Mutating a minibinder against a Calditrichota NUDIX hydrolase

The surface in question, on a NUDIX hydrolase from Calditrichota, consisted of largely hydrophobic strands bordered by loops and parts of helices. A 72-residue minibinder was mutated against it, each round starting from the best design so far, called the reference. All structures and binding outcomes were computed, and none was measured.

Target sequence: MLNKHFPQVAVGAIIFKDEKILLVKRANAPAKGVWAVPGGKIKPGESMKNALKREILEETNLEIEVGEAVLVFDVIEYGENAELLFHYVIIDFECTVTGGSIKAGDDAADVRWVSEEEVGELKMSEKTKELLKNKYSFGL

Starting binder: MTIEDVKNDPKYTLLEEFSLKSDGTDYKAARFRYDDPDSDDPEDKYTVLYLFKQDANGEYNVVVEAKIYINQ

Predicted structure:
């Protein structure tokens, strides 16, 4: 039987430390080359919080505590023939670092602590920029 | 279909639920186990995450259904 592939749910972590936010540059589709909060897809049988802990460890080598969900948005991409390539619903959670030392994982092109002054210069989703500005007064 | 419709359906078992506000809109996300005891179709047994959006009447209606099959 064909799997139902979309929409799929992914989780992201909003992590602040020393007045910087942790961002990753996407190495793969969807949104390749776009900076985003770290995260990824939920596996079968996995809770959203455990998926987030797993993805953050894989991508950044950090251990985290997962707090409240604060943002939901779509990432939708169509191909040249109007075929649906991706539809993710992304849920972002506030998280705090509890351990580890930052190191980019295999599926991230880059991992950075990004200052408020730098964040406006990065290519990232408008929903994430709006959240940072409106809820956290970050980036203006 | 509302979150209460799903919670009251015996084929669904609530596994986790949380609330969030996004862009001024109230949502609930809830993960359920679905199991139809009258079906032997393996696609009638799965974990599903629903996202519910609050409407003007205060009811939470499904806006996203994401099925996660238990095995491969």
């Amino acid at each position: 039987m064909l799997n139902k592939h979309f929409p799929q749910v992914a989780v992201g972590a909003i992590i602040f430390k020393d007045e910087k936010i942790l961002l990753v540059k996407r190495a793969n589709a969807p949104a390749k080359g776009v900076w985003a909060v770290p995260g990824g897809k939920i596996k079968p049988g996995e809770s959203m919080k455990n998926a987030l802990k797993r993805e953050i460890l894989e991508e950044t080598n950090l251990e985290i505590e997962v707090g409240e969900a604060v943002l939901v948005f779509d990432v939708i991409e169509y191909g040249e023939n109007a075929e649906l390539l991706f539809h993710y619903v992304i849920i972002d959670f506030e998280c705090t670092v509890t351990g580890g030392s930052i190191k980019a994982g295999d599926d991230a092109a880059d991992v950075r602590w990004v200052s408020e002054e730098e964040v406006g210069e990065l290519k990232m989703s408008e929903k994430t920029k709006e959240l940072l500005k409106n809820k956290y007064s970050f980036g203006l | 279909m509302t979150i209460e419709d799903v919670k009251n359906d015996p084929k669904y078992t609530l596994l986790e639920e949380f609330s969030l506000k996004s862009d001024g809109t109230d949502y609930k996300a809830a993960r359920f186990r679905y199991d139809d005891p009258d079906s032997d179709d393996p696609e009638d047994k799965y974990t599903v995450l629903y996202l519910f959006k609050q409407d003007a009447n205060g009811e939470y209606n499904v806006v996203v259904e994401a099925k996660i099959y238990i095995n491969q």

The starting design had no reliable pose, so its residues had no assignable contacts. The first round made E43W in a binder loop. The variant was predicted to bind worse and was dropped. It also lacked a pose, leaving no contacts to explain the result.

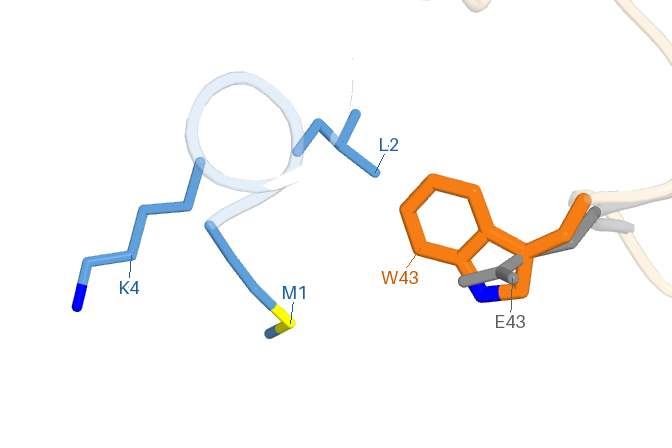
E43W near target M1, L2 and K4, with the old side chain gray, the new one orange and target residues blue. The close-ups each come from a single predicted structure, whose polar contacts are dashed; the discussion ignores those that don't recur across predictions.

L49R put a charge on the binder's third strand. Predicted binding was about the same, the placement stayed uncertain, and the starting design remained the reference.

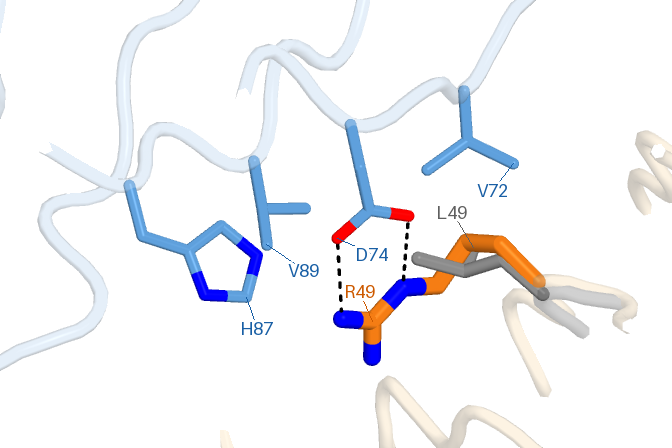
L49R near target V72, D74, H87 and V89, with the old binder laid onto the new pose.

E16D and S22P came together on the first strand. The pair was expected to reduce affinity and was discarded. Proline suits strands poorly, but without a pose neither mutation could be blamed.

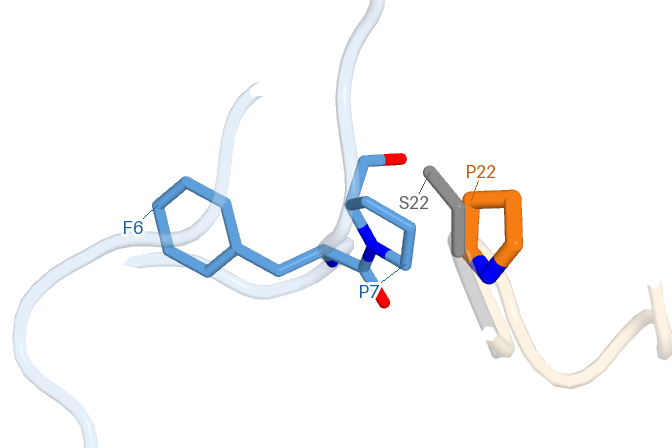
S22P near target F6 and P7, with the old binder laid onto the new pose.

The next round combined L20I on the first strand with L49F on the third. This design was predicted to bind far better and became the reference. A credible pose appeared, with binder I20 against target A69, V70, L71, V72 and I91, and binder F49 against target V9, M48 and I91. Together they plausibly buried a continuous hydrophobic patch.

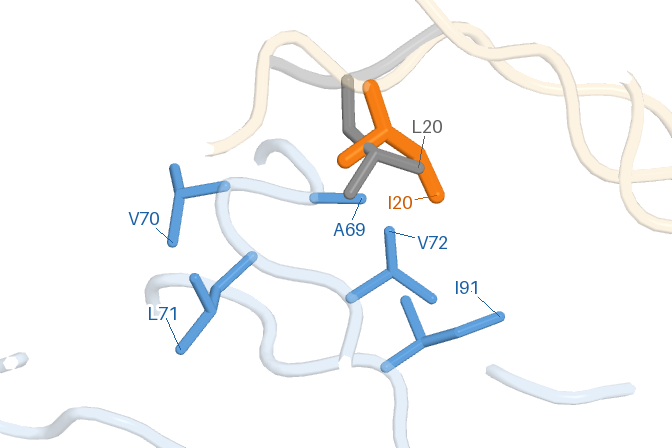
L20I with target A69, V70, L71, V72 and I91.

E16G was paired with E65R. Binder E16 had rested on target S47 and M48, hydrogen bonding to the M48 backbone, while binder E65 only grazed target P7. Predicted binding diminished sharply, and the pair was rejected. The pose was lost, perhaps because glycine removed the hydrogen-bonding side chain, though E65R may have contributed.

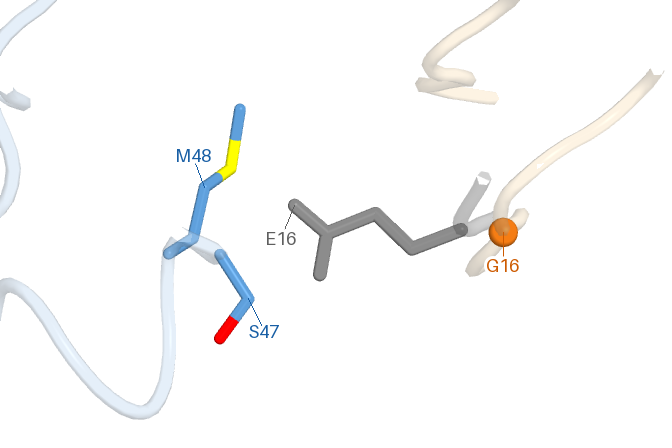
E16G with target S47 and M48.

S22I replaced a serine that lay against target L71 and hydrogen bonded to the backbone of target V72. On its own it was expected to reduce affinity greatly, so serine stayed. No dependable pose remained. Isoleucine is bulkier and has no hydroxyl, which probably made it a poor neighbor for the target's backbone.

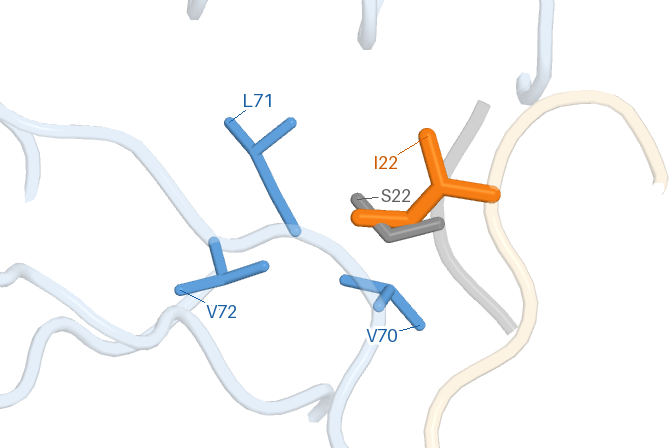
S22I with target V70, L71 and V72.

L51F and I68T changed a third-strand leucine touching target V72 and a loop isoleucine touching target I42 and P44. The variant was predicted to bind far worse and was set aside. Its pose dissolved, which could reflect crowding by the ring, weaker hydrophobic contact from threonine, or both.

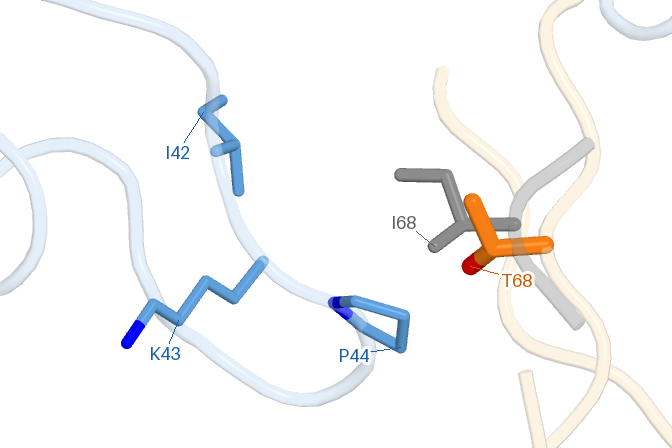
I68T with target I42, K43 and P44.

D23N neutralized a loop aspartate that formed a salt bridge with target K127. Expected affinity hardly moved, and the reference stood. The asparagine merely brushed target L71, suggesting that the salt bridge had contributed little.

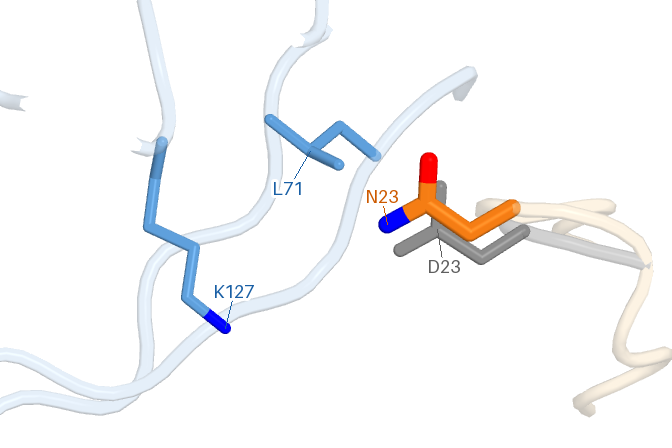
D23N with target L71 and K127.

S19E came with I20L. Binder S19 had skimmed target A69, and binder I20 had covered target A69 through V72 and I91. The pair was predicted to leave binding about unchanged and was not adopted. The glutamate also skimmed A69, while the leucine kept every partner except I91. Since leucine served here, L49F had probably supplied most of the earlier gain.

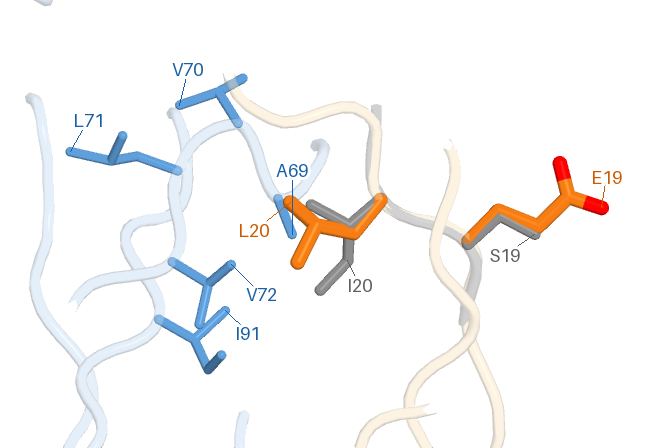
I20L and S19E with target A69, V70, L71, V72 and I91.

E16M and F18E altered the binder's contact with target S47 and M48 and a ring lying against target M48, A69, I91 and F93. They were predicted to diminish binding severely and were dropped. The binder no longer had a clear placement. A charge among hydrophobic side chains and the loss of a hydrogen-bond acceptor were both plausible causes.

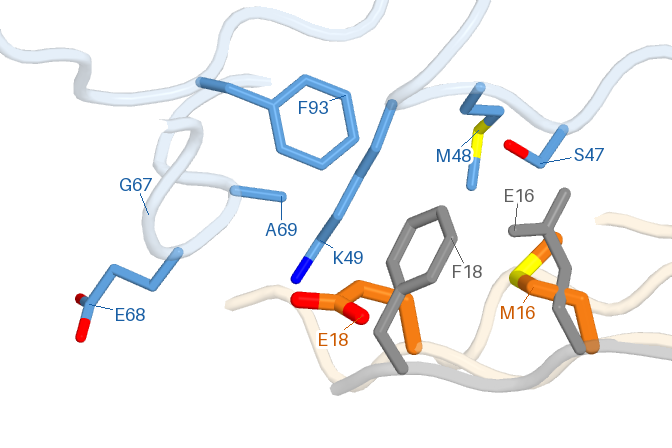
F18E and E16M with target S47, M48, K49, A69 and F93.

F49L and I68S shrank the side chains facing target V9, M48 and I91, and target I42 and P44, respectively. This design was predicted to bind much worse and was abandoned. Its pose vanished, consistent with a need for the binder's F49 ring, although both polar replacements at binder position 68 had now accompanied large losses.

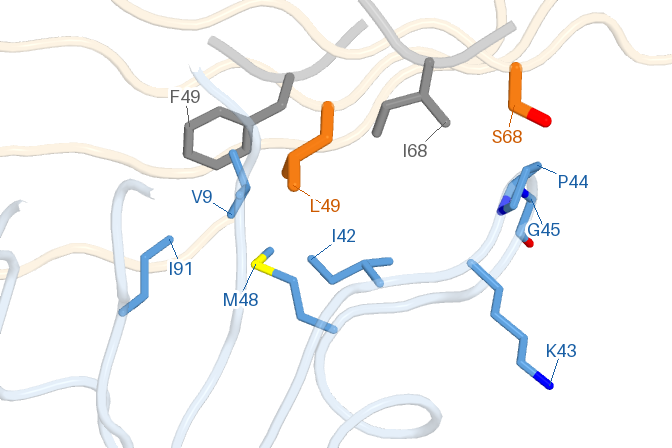
F49L and I68S with target V9, I42, P44, M48 and I91.

K21P replaced a first-strand lysine in glancing contact with target V70. It was expected to reduce affinity and was not kept. The proline just reached target A69. Such marginal contacts explained little, but proline lacks a backbone NH and may have distorted the strand.

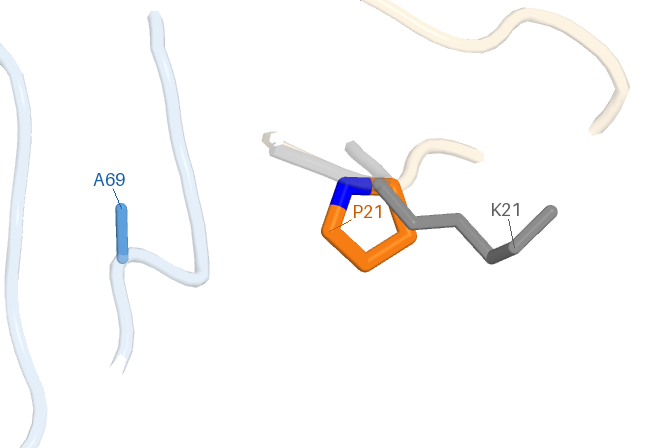
K21P with target A69.

F18V and V64I changed the ring against target M48, A69, I91 and F93 and a fourth-strand valine against target V89. Together they were predicted to boost binding, and both entered the reference. Binder V18 kept only target M48 and F93, and binder I64 still met target V89. The contacts did not explain the gain, though valine's preference for strands might have helped.

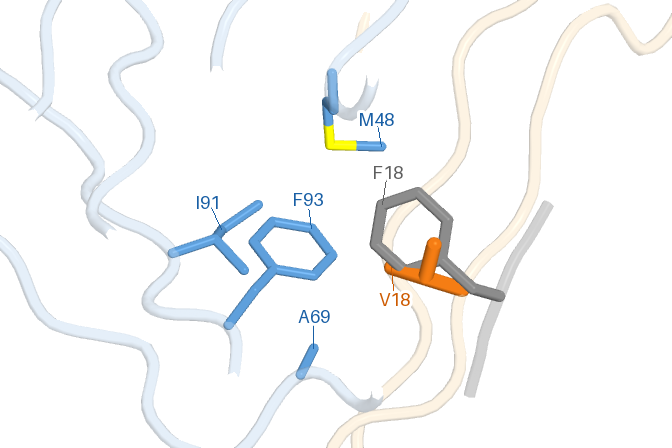
F18V with target M48, A69, I91 and F93.

E16D was then tried alone. The glutamate now lay on target S47 and M48 and hydrogen bonded to the backbones of target M48 and K49. The mutation was expected to enhance affinity and was carried forward. Aspartate kept the S47 contact and the M48 hydrogen bond, while binder R31 lost its contact with target S47. The shorter acid may have capped the start of the target helix with less flexibility to give up. Its earlier trial had included S22P and lacked a pose.

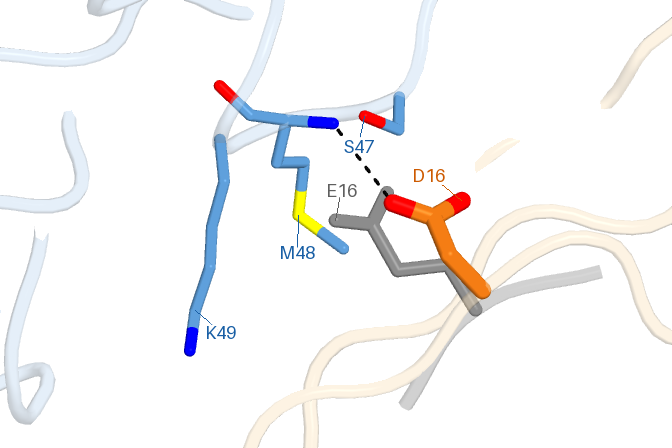
E16D with target S47, M48 and K49.

E65Q and Y69L changed a residue grazing target P7 and a loop tyrosine against target H5. Predicted binding was essentially level, so neither was retained. Both contacts persisted, and binder I68 picked up target V9 and K43. Apparently neither the charge nor the ring was essential.

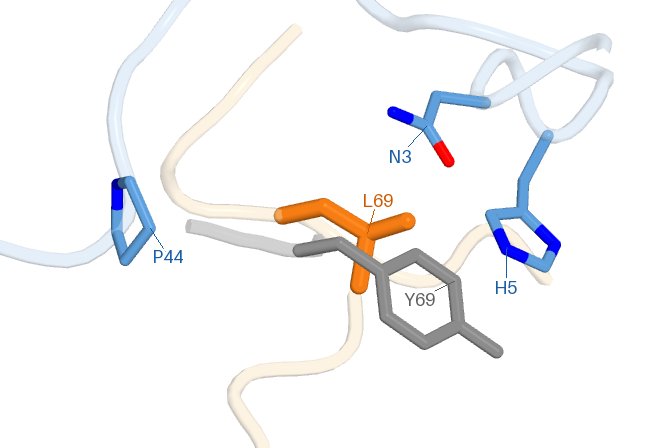
Y69L with target N3, H5 and P44.

V18M, at the residue facing target M48 and F93, was combined with N71I, at a loop residue with no lasting target contact. The variant was predicted to bind far worse and was rejected. The methionine kept the same partners, the isoleucine found none, and binder F49 gained target M48, but binder D16 lost its S47 contact and M48 hydrogen bond. Methionine may have displaced that neighbor, though it was not tested alone.

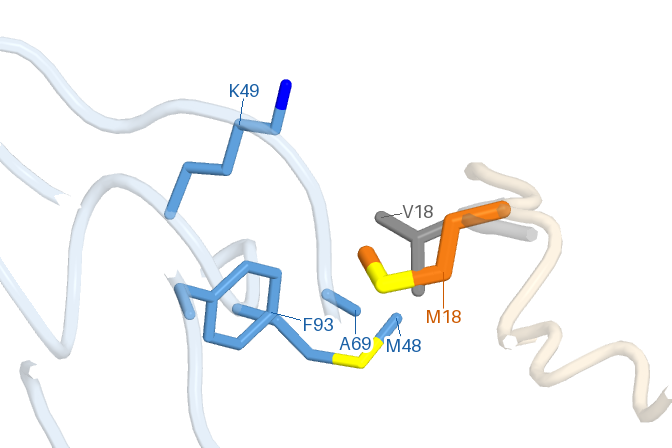
V18M with target M48, K49, A69 and F93.

D16H and R31V replaced that aspartate and a second-strand arginine that lay on target I42 and E46 and hydrogen bonded to the E46 backbone. The pair was predicted to diminish binding and was discarded. The histidine still touched target S47, the valine only brushed target I42 and M48, and binder I68 gained target K43. Both backbone hydrogen bonds were gone, a likely reason for the decline.

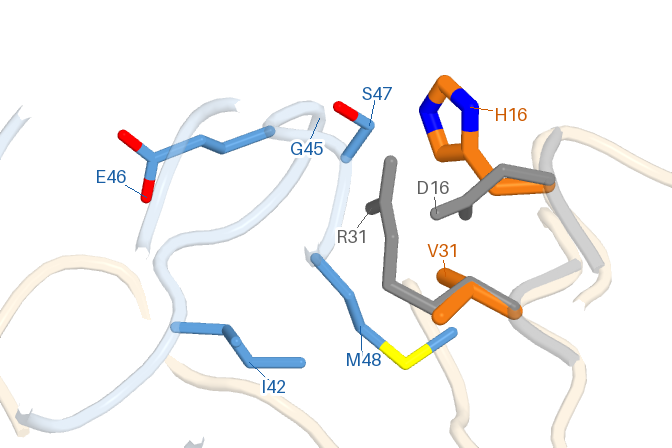
R31V and D16H with target I42, G45, E46, S47 and M48.

I64K and Y69D put charges at the binder residues touching target V89 and H5. Expected affinity was much the same, and the reference was unchanged. The lysine kept V89 and added a salt bridge to target D74, while the aspartate left H5 and grazed target P44. Either the effects cancelled or both were small.

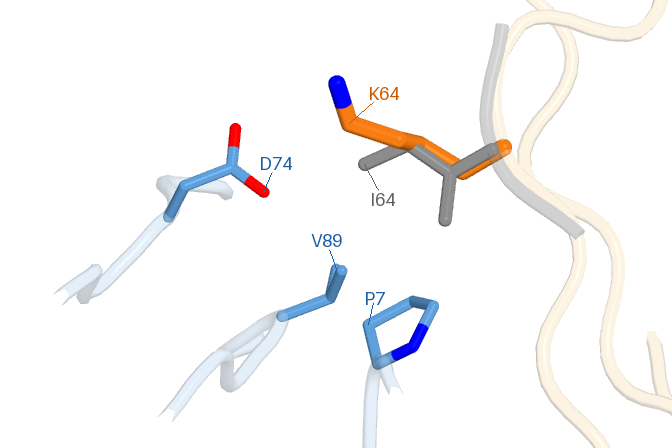
I64K with target P7, D74 and V89.

The best design carried E16D, F18V, L20I, L49F and V64I. It had a confidently modelled interface and was predicted to bind far better than the start.

Final binder: MTIEDVKNDPKYTLLDEVSIKSDGTDYKAARFRYDDPDSDDPEDKYTVFYLFKQDANGEYNVVIEAKIYINQ

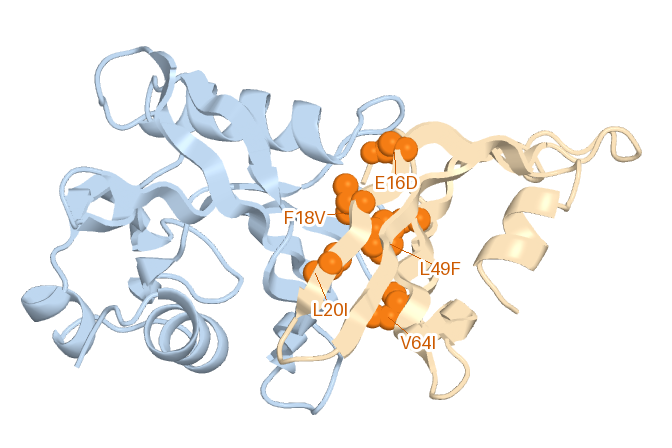
The whole final complex, with the target pale blue, the binder pale orange and the side chains that differ from the start as orange spheres.

The predictions favored hydrophobic cover for target V9, M48, A69 through V72, I91 and F93. On the binder, that meant phenylalanine at 49, isoleucine or leucine at 20, and valine or phenylalanine at 18, with valine in the better design. Binder L51 and I68 extended the cover toward target V72, I42 and P44, though neither was tested alone.

They also favored polar partners for the target's backbone: aspartate at binder 16 for target M48, serine at 22 for target V72, and probably arginine at 31 for target E46. Salt bridges to target K127 and D74 showed no clear benefit, and binder positions 19, 23, 64, 65 and 69 tolerated some change. The predictions argued against proline in the first strand and isoleucine at 22. Less certainly, since these came in pairs, they disfavored losing the acid at 16, glutamate or methionine at 18, and small polar residues at 68.